Side-chain replacements in a minibinder against a HEPN domain-containing protein

The binder covers a surface built from an exposed strand and neighboring helices and loops of its target, a HEPN domain-containing protein from Pseudomonadota. Every structure here is a computed model of the two proteins together, and every outcome is a prediction from such models, not a measurement.

Target sequence: MDEVDDCDIGAWLASRPTLTEERNHPNHWFNRGADLHASAGALWYAMQHDEQKKIARELGFGRGYSLGVACWPVYHMMCGLALEVIMKAVLVQRSSHVEKTHSLVKLVELLRLTKSADELSMLRYYEQAVVWAGRYPVPTRCTDEKLKEYWSLAGDVLTSPVKMSSDSTIEIRTGNGASDWERFSAMWSEIASLFKHT

Starting 76-residue binder: KLIIYIFSDKPTELFIILRIVKDGDVVAILDVFYDKETGEVTIKVLGIIGPPISQEFLMEKAKIAVEIARKYLASQ

Each variant is made from and compared with the current lead, the best design so far. Replacements always refer to the binder.

1. What does I68V do in the binder's helix? Prediction: Binding is essentially unchanged. Valine is one carbon smaller than isoleucine but still reaches target I170 and I172, apparently preserving this hydrophobic patch. The starting design remains the current lead.

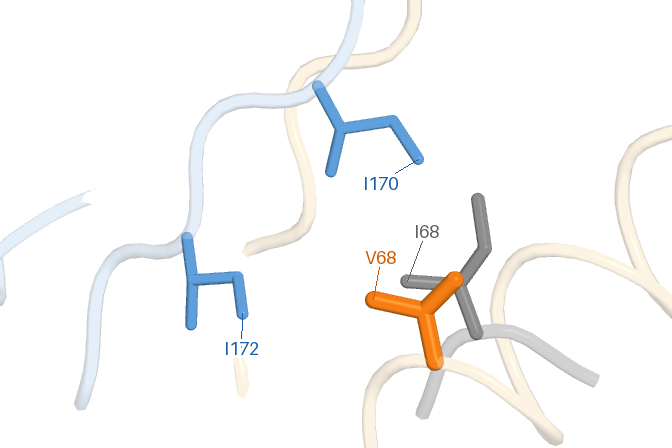
I68V beside target I170 and I172, with the old side chain gray, the new one orange and target residues blue. Throughout, dashed lines are the polar contacts of just the one model drawn; the description keeps to bonds found in a majority of the models.

2. How does Y5Q/I6L fare in the first strand? Prediction: A large gain makes this the current lead. Glutamine keeps tyrosine's contacts with target T159 and R173 but leaves G155. Leucine loses target I172, while its backbone adds a hydrogen bond to G175 alongside that to R173. Binder E13 also gains a hydrogen bond to target H49. This variant alone cannot separate the two replacements.

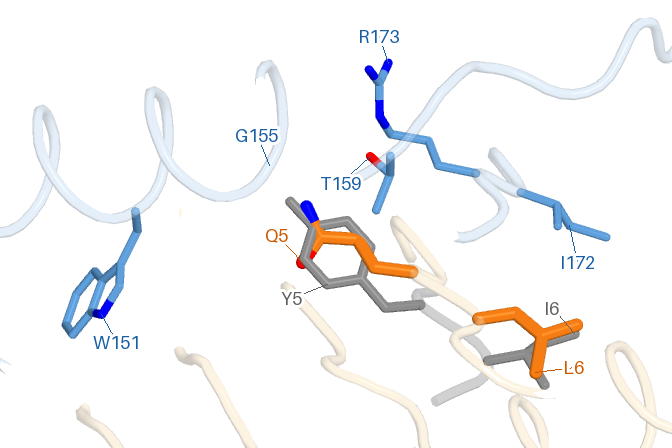
Y5Q/I6L with target W151, G155, T159, I172 and R173.

3. What follows from I4F in the same strand? Prediction: Binding is far weaker, so I4 stays. Isoleucine rests against target I172 and forms backbone hydrogen bonds with E171 and R173. With phenylalanine, the binder cannot be placed reliably, perhaps because the ring is too bulky for the paired strands.

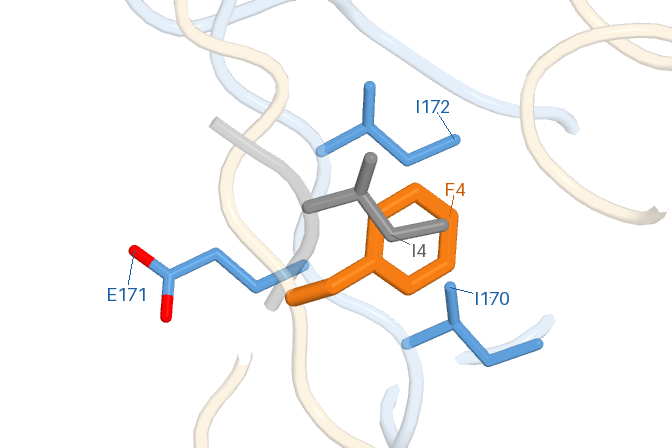
I4F with target I170, E171 and I172.

4. What happens when L6I restores the starting residue? Prediction: The effect is positive, and I6 is carried forward. Isoleucine, whose branching suits strands, regains target I172 and keeps the backbone bonds to R173 and G175, although binder Y72 loses its I172 contact. The current lead now differs from the start only by Y5Q, which therefore accounts for the earlier predicted gain.

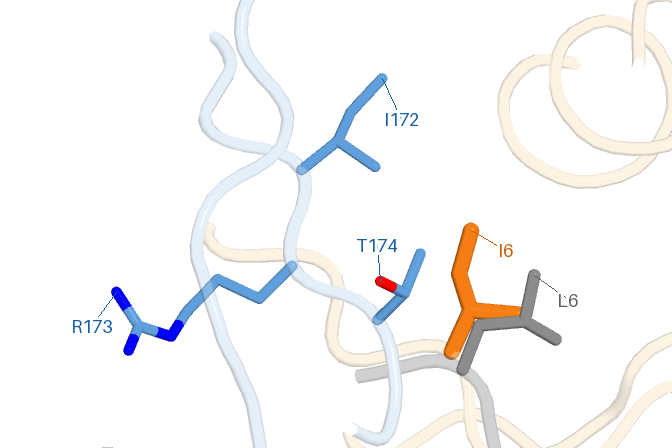
L6I with target I172, R173 and T174.

5. What is the effect of F7I/T42N, in the first and fourth strands? Prediction: Binding is stronger, and both replacements join the current lead. Isoleucine keeps target W72 but gives up phenylalanine's contacts with L158, T159 and G175. Asparagine grazes target G64, where threonine has no steady partner. Binder K10 and F15 gain target Q48 and W72, respectively, and binder E13 shifts its hydrogen bond from target H49 to S66. Neither replacement can be credited alone.

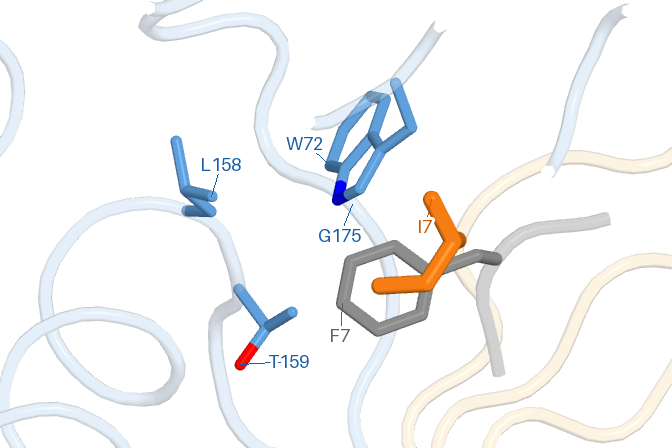
F7I with target W72, L158, T159 and G175.

6. How does the binder's helix respond to Y72F? Prediction: Binding holds level, and Y72 stays. Both rings lie against target V162, I172 and T174, suggesting that the tyrosine hydroxyl adds little.

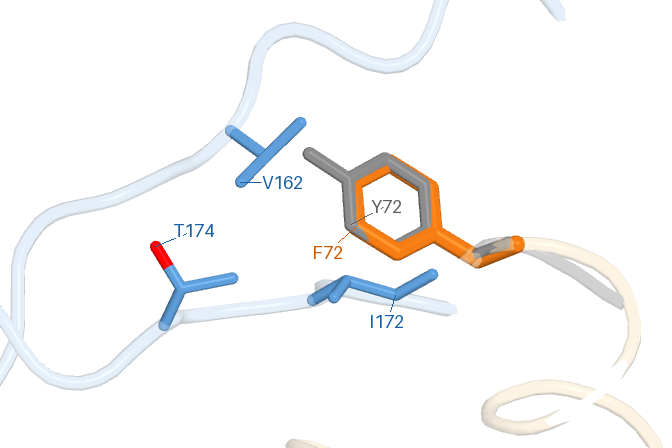
Y72F with target V162, I172 and T174.

7. What comes of Q5W/I7Y in the first strand? Prediction: The loss is large, and the pair is dropped. Tryptophan trades glutamine's contact with target R173 for A154 and G155, while tyrosine, like isoleucine, meets target W72. Binder I68 also loses target I172. The larger rings may shift the strand, though the share of each is unknown.

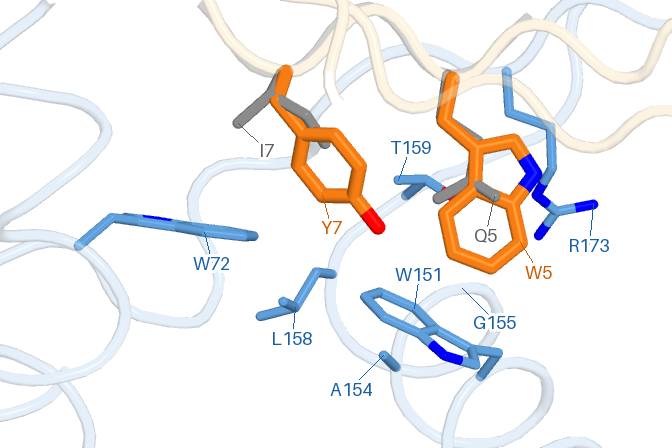
Q5W/I7Y with target residues including W72, A154, G155 and R173.

8. What does N42S do in the fourth strand? Prediction: The effect is negative, so N42 stays. Asparagine brushes target G64, whereas serine makes no lasting contact. Serine may be too short to reach that loop, but so faint a contact is an uncertain explanation.

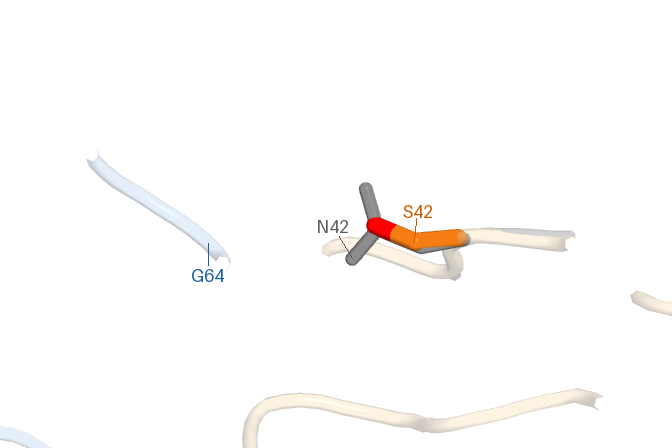
N42S with target G64.

9. How does K10T/F15R fare, in the first and second strands? Prediction: Binding is greatly diminished, and neither replacement is kept. In the current lead, lysine meets target Q48 and phenylalanine covers target V69 and W72. The variant yields no dependable model of the complex. A charged arginine on that hydrophobic patch is a plausible cause, but it is not tested alone.

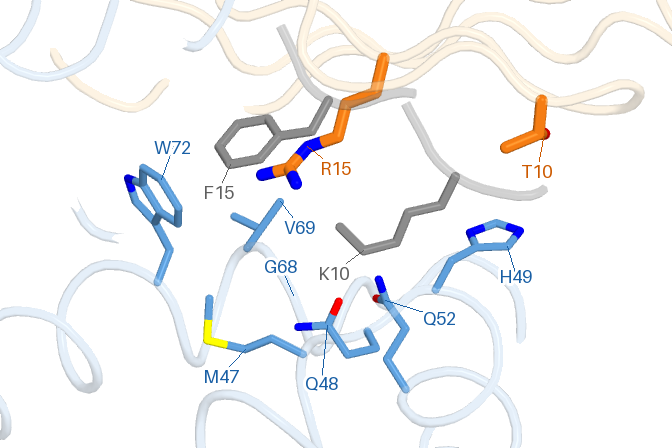
K10T/F15R with target residues including Q48, V69 and W72.

10. What changes with K1L/K10L, at the ends of the first strand? Prediction: There is no appreciable effect, and both lysines stay. L1 keeps target T169 and exchanges a salt bridge with E171 for contact with I170. L10 meets target Q48 as lysine does, and binder F33 gains target Y65. The new contacts may offset the lost charge pair.

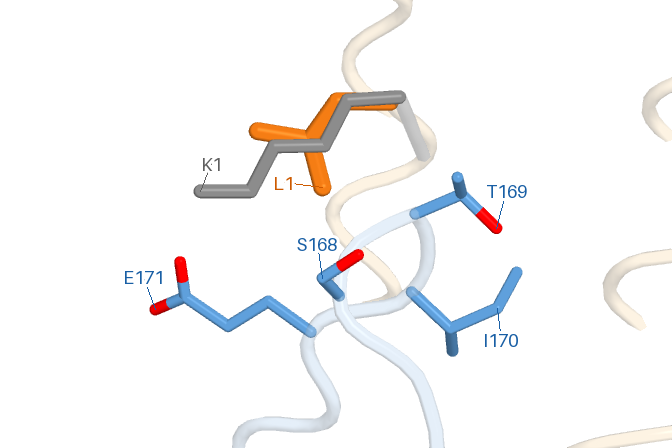
K1L with target S168, T169, I170 and E171.

11. What does F15W do in the second strand? Prediction: Binding is weaker, and F15 is retained. Tryptophan still covers target V69 and W72, but binder K10 loses target Q48 and binder F33 loses target S66. The larger ring may push its neighbors away from the surface.

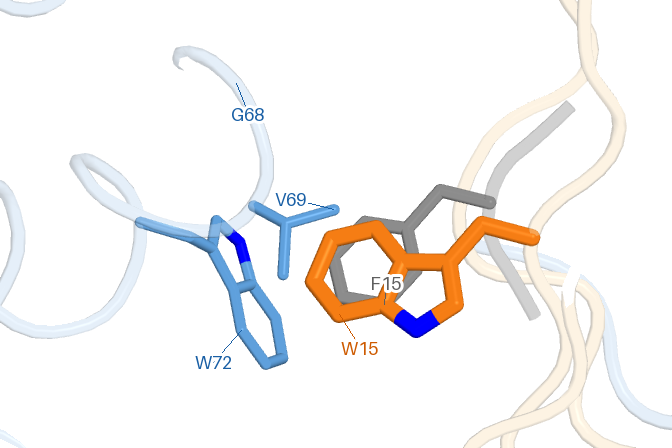
F15W with target G68, V69 and W72.

12. What follows from I29A in the third strand? Prediction: It boosts binding and enters the current lead. Alanine touches target W151 just as isoleucine does. Binder R19 and V26 now reach that tryptophan too, and binder D25 forms a salt bridge with target K148. A smaller side chain seems to let the sheet settle against the target helix.

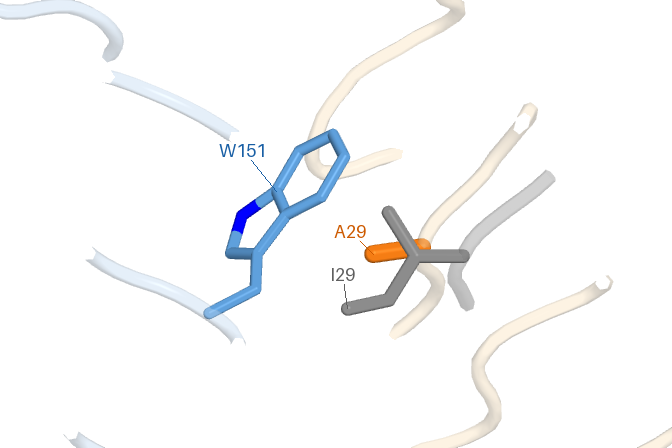
I29A with target W151.

13. How does the fourth strand respond to L46M/G47M? Prediction: The effect is strongly negative, and the pair is set aside. L46 lightly touches target P137 and W151, while M46 has no steady partner. G47 only skims target W151, while M47 presses against it and target L147. Added bulk may crowd this helix, although either replacement could be responsible.

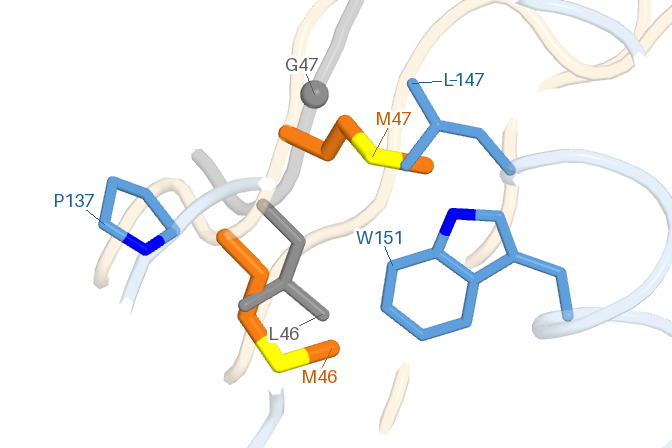
L46M/G47M with target P137, L147 and W151.

14. What is the effect of Q5Y/A29R, in the first and third strands? Prediction: A large loss leaves the current lead in place. Tyrosine adds target G155 to glutamine's contacts with T159 and R173, and arginine, like alanine, touches target W151. However, binder D25 loses its salt bridge to target K148, and binder V26 loses target W151. Both replacements put bulk back where smaller residues are favored, so both may contribute.

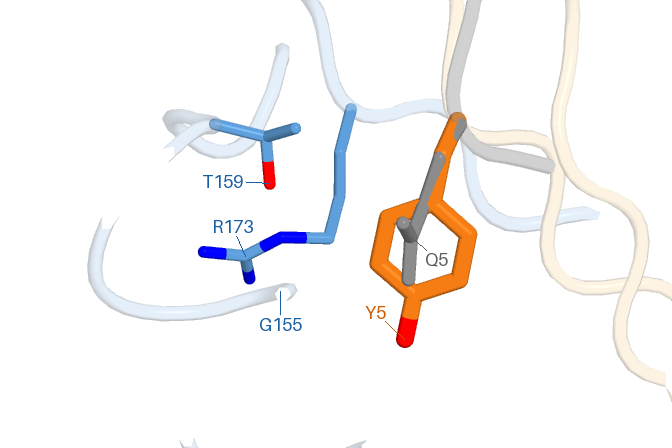
Q5Y with target G155, T159 and R173.

15. What does F15W do now that the binder carries A29? Prediction: Binding is far weaker, so F15 again stays. Either ring contacts target V69 and W72, but with tryptophan, binder E13 loses its hydrogen bond to target S66. Binder R19 and D31 also part from target W151 and V69, respectively. As before, the cost appears to fall on surrounding contacts.

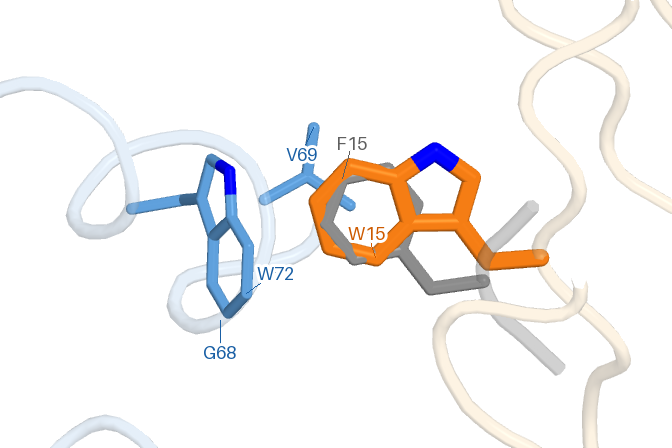
F15W with target G68, V69 and W72.

16. What comes of I4W in the first strand? Prediction: It sharply diminishes binding and is not kept. I4 pairs through its backbone with target E171 and R173, whereas the tryptophan variant has no trustworthy modeled position. Together with I4F, this suggests too little room for an aromatic ring, either at the interface or within the binder.

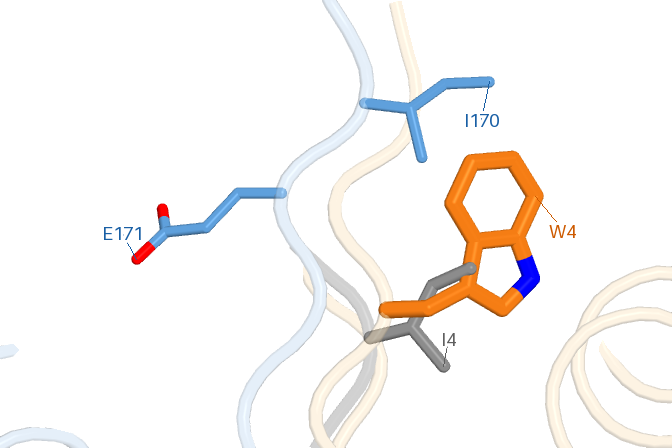
I4W with target I170 and E171.

17. How does K10H fare at the end of the first strand? Prediction: The effect is neutral, and K10 stays. In this background, lysine and histidine both make only glancing contact with target M47 and Q48, consistent with a tolerant position at the rim.

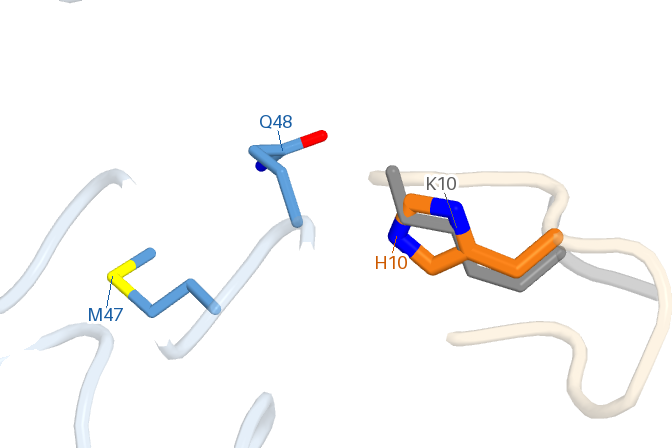
K10H with target M47 and Q48.

18. What does K1L do on its own? Prediction: Binding is about the same, and K1 stays. Leucine again keeps target T169, gains I170 and gives up the salt bridge to E171. Hydrophobic contact and charge pairing appear roughly interchangeable here.

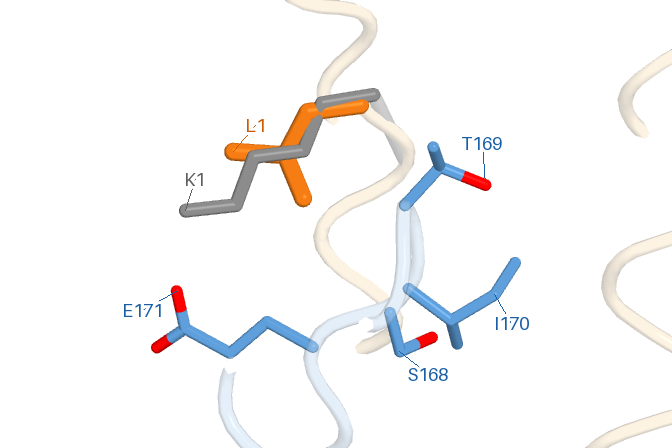
K1L with target S168, T169, I170 and E171.

The best design overall is variant 12, which carries Y5Q/F7I/I29A/T42N. Its predicted binding is far stronger than that of the start, and its interface is modeled with confidence.

Final binder: KLIIQIISDKPTELFIILRIVKDGDVVAALDVFYDKETGEVNIKVLGIIGPPISQEFLMEKAKIAVEIARKYLASQ

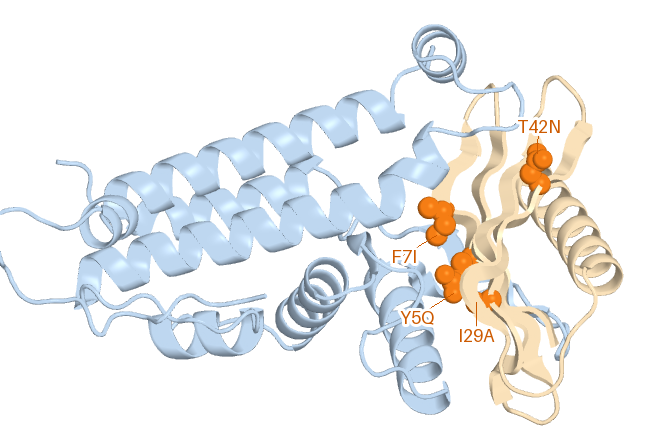
The whole final complex, with the target pale blue, the binder pale orange and side chains that differ from the start as orange spheres.

What does this target want from a binder? The predictions favor a first strand whose L2, I4 and I6 pair by backbone hydrogen bonds with target T169, E171, R173 and G175. On the binder, isoleucine suits positions 4 and 6, and glutamine outranks tyrosine at 5. Hydrophobic helix residues, isoleucine or valine at 68 and tyrosine or phenylalanine at 72, cover the same target strand.

Beyond that strand, the models favor binder F15 on target V69 and W72, and a small A29 against target W151, with binder R19 and V26 alongside and D25 paired with target K148. Binder I7 and N42 are favored together, and asparagine outranks serine at 42. Positions 1 and 10 tolerate leucine, and 10 also accepts histidine.

The predictions argue against aromatic rings at binder position 4 and tryptophan at 15. They also disfavor Q5W/I7Y, K10T/F15R, L46M/G47M and Q5Y/A29R as pairs. On this surface, a larger side chain often keeps its own contacts while the binder loses others, and predicted binding falls.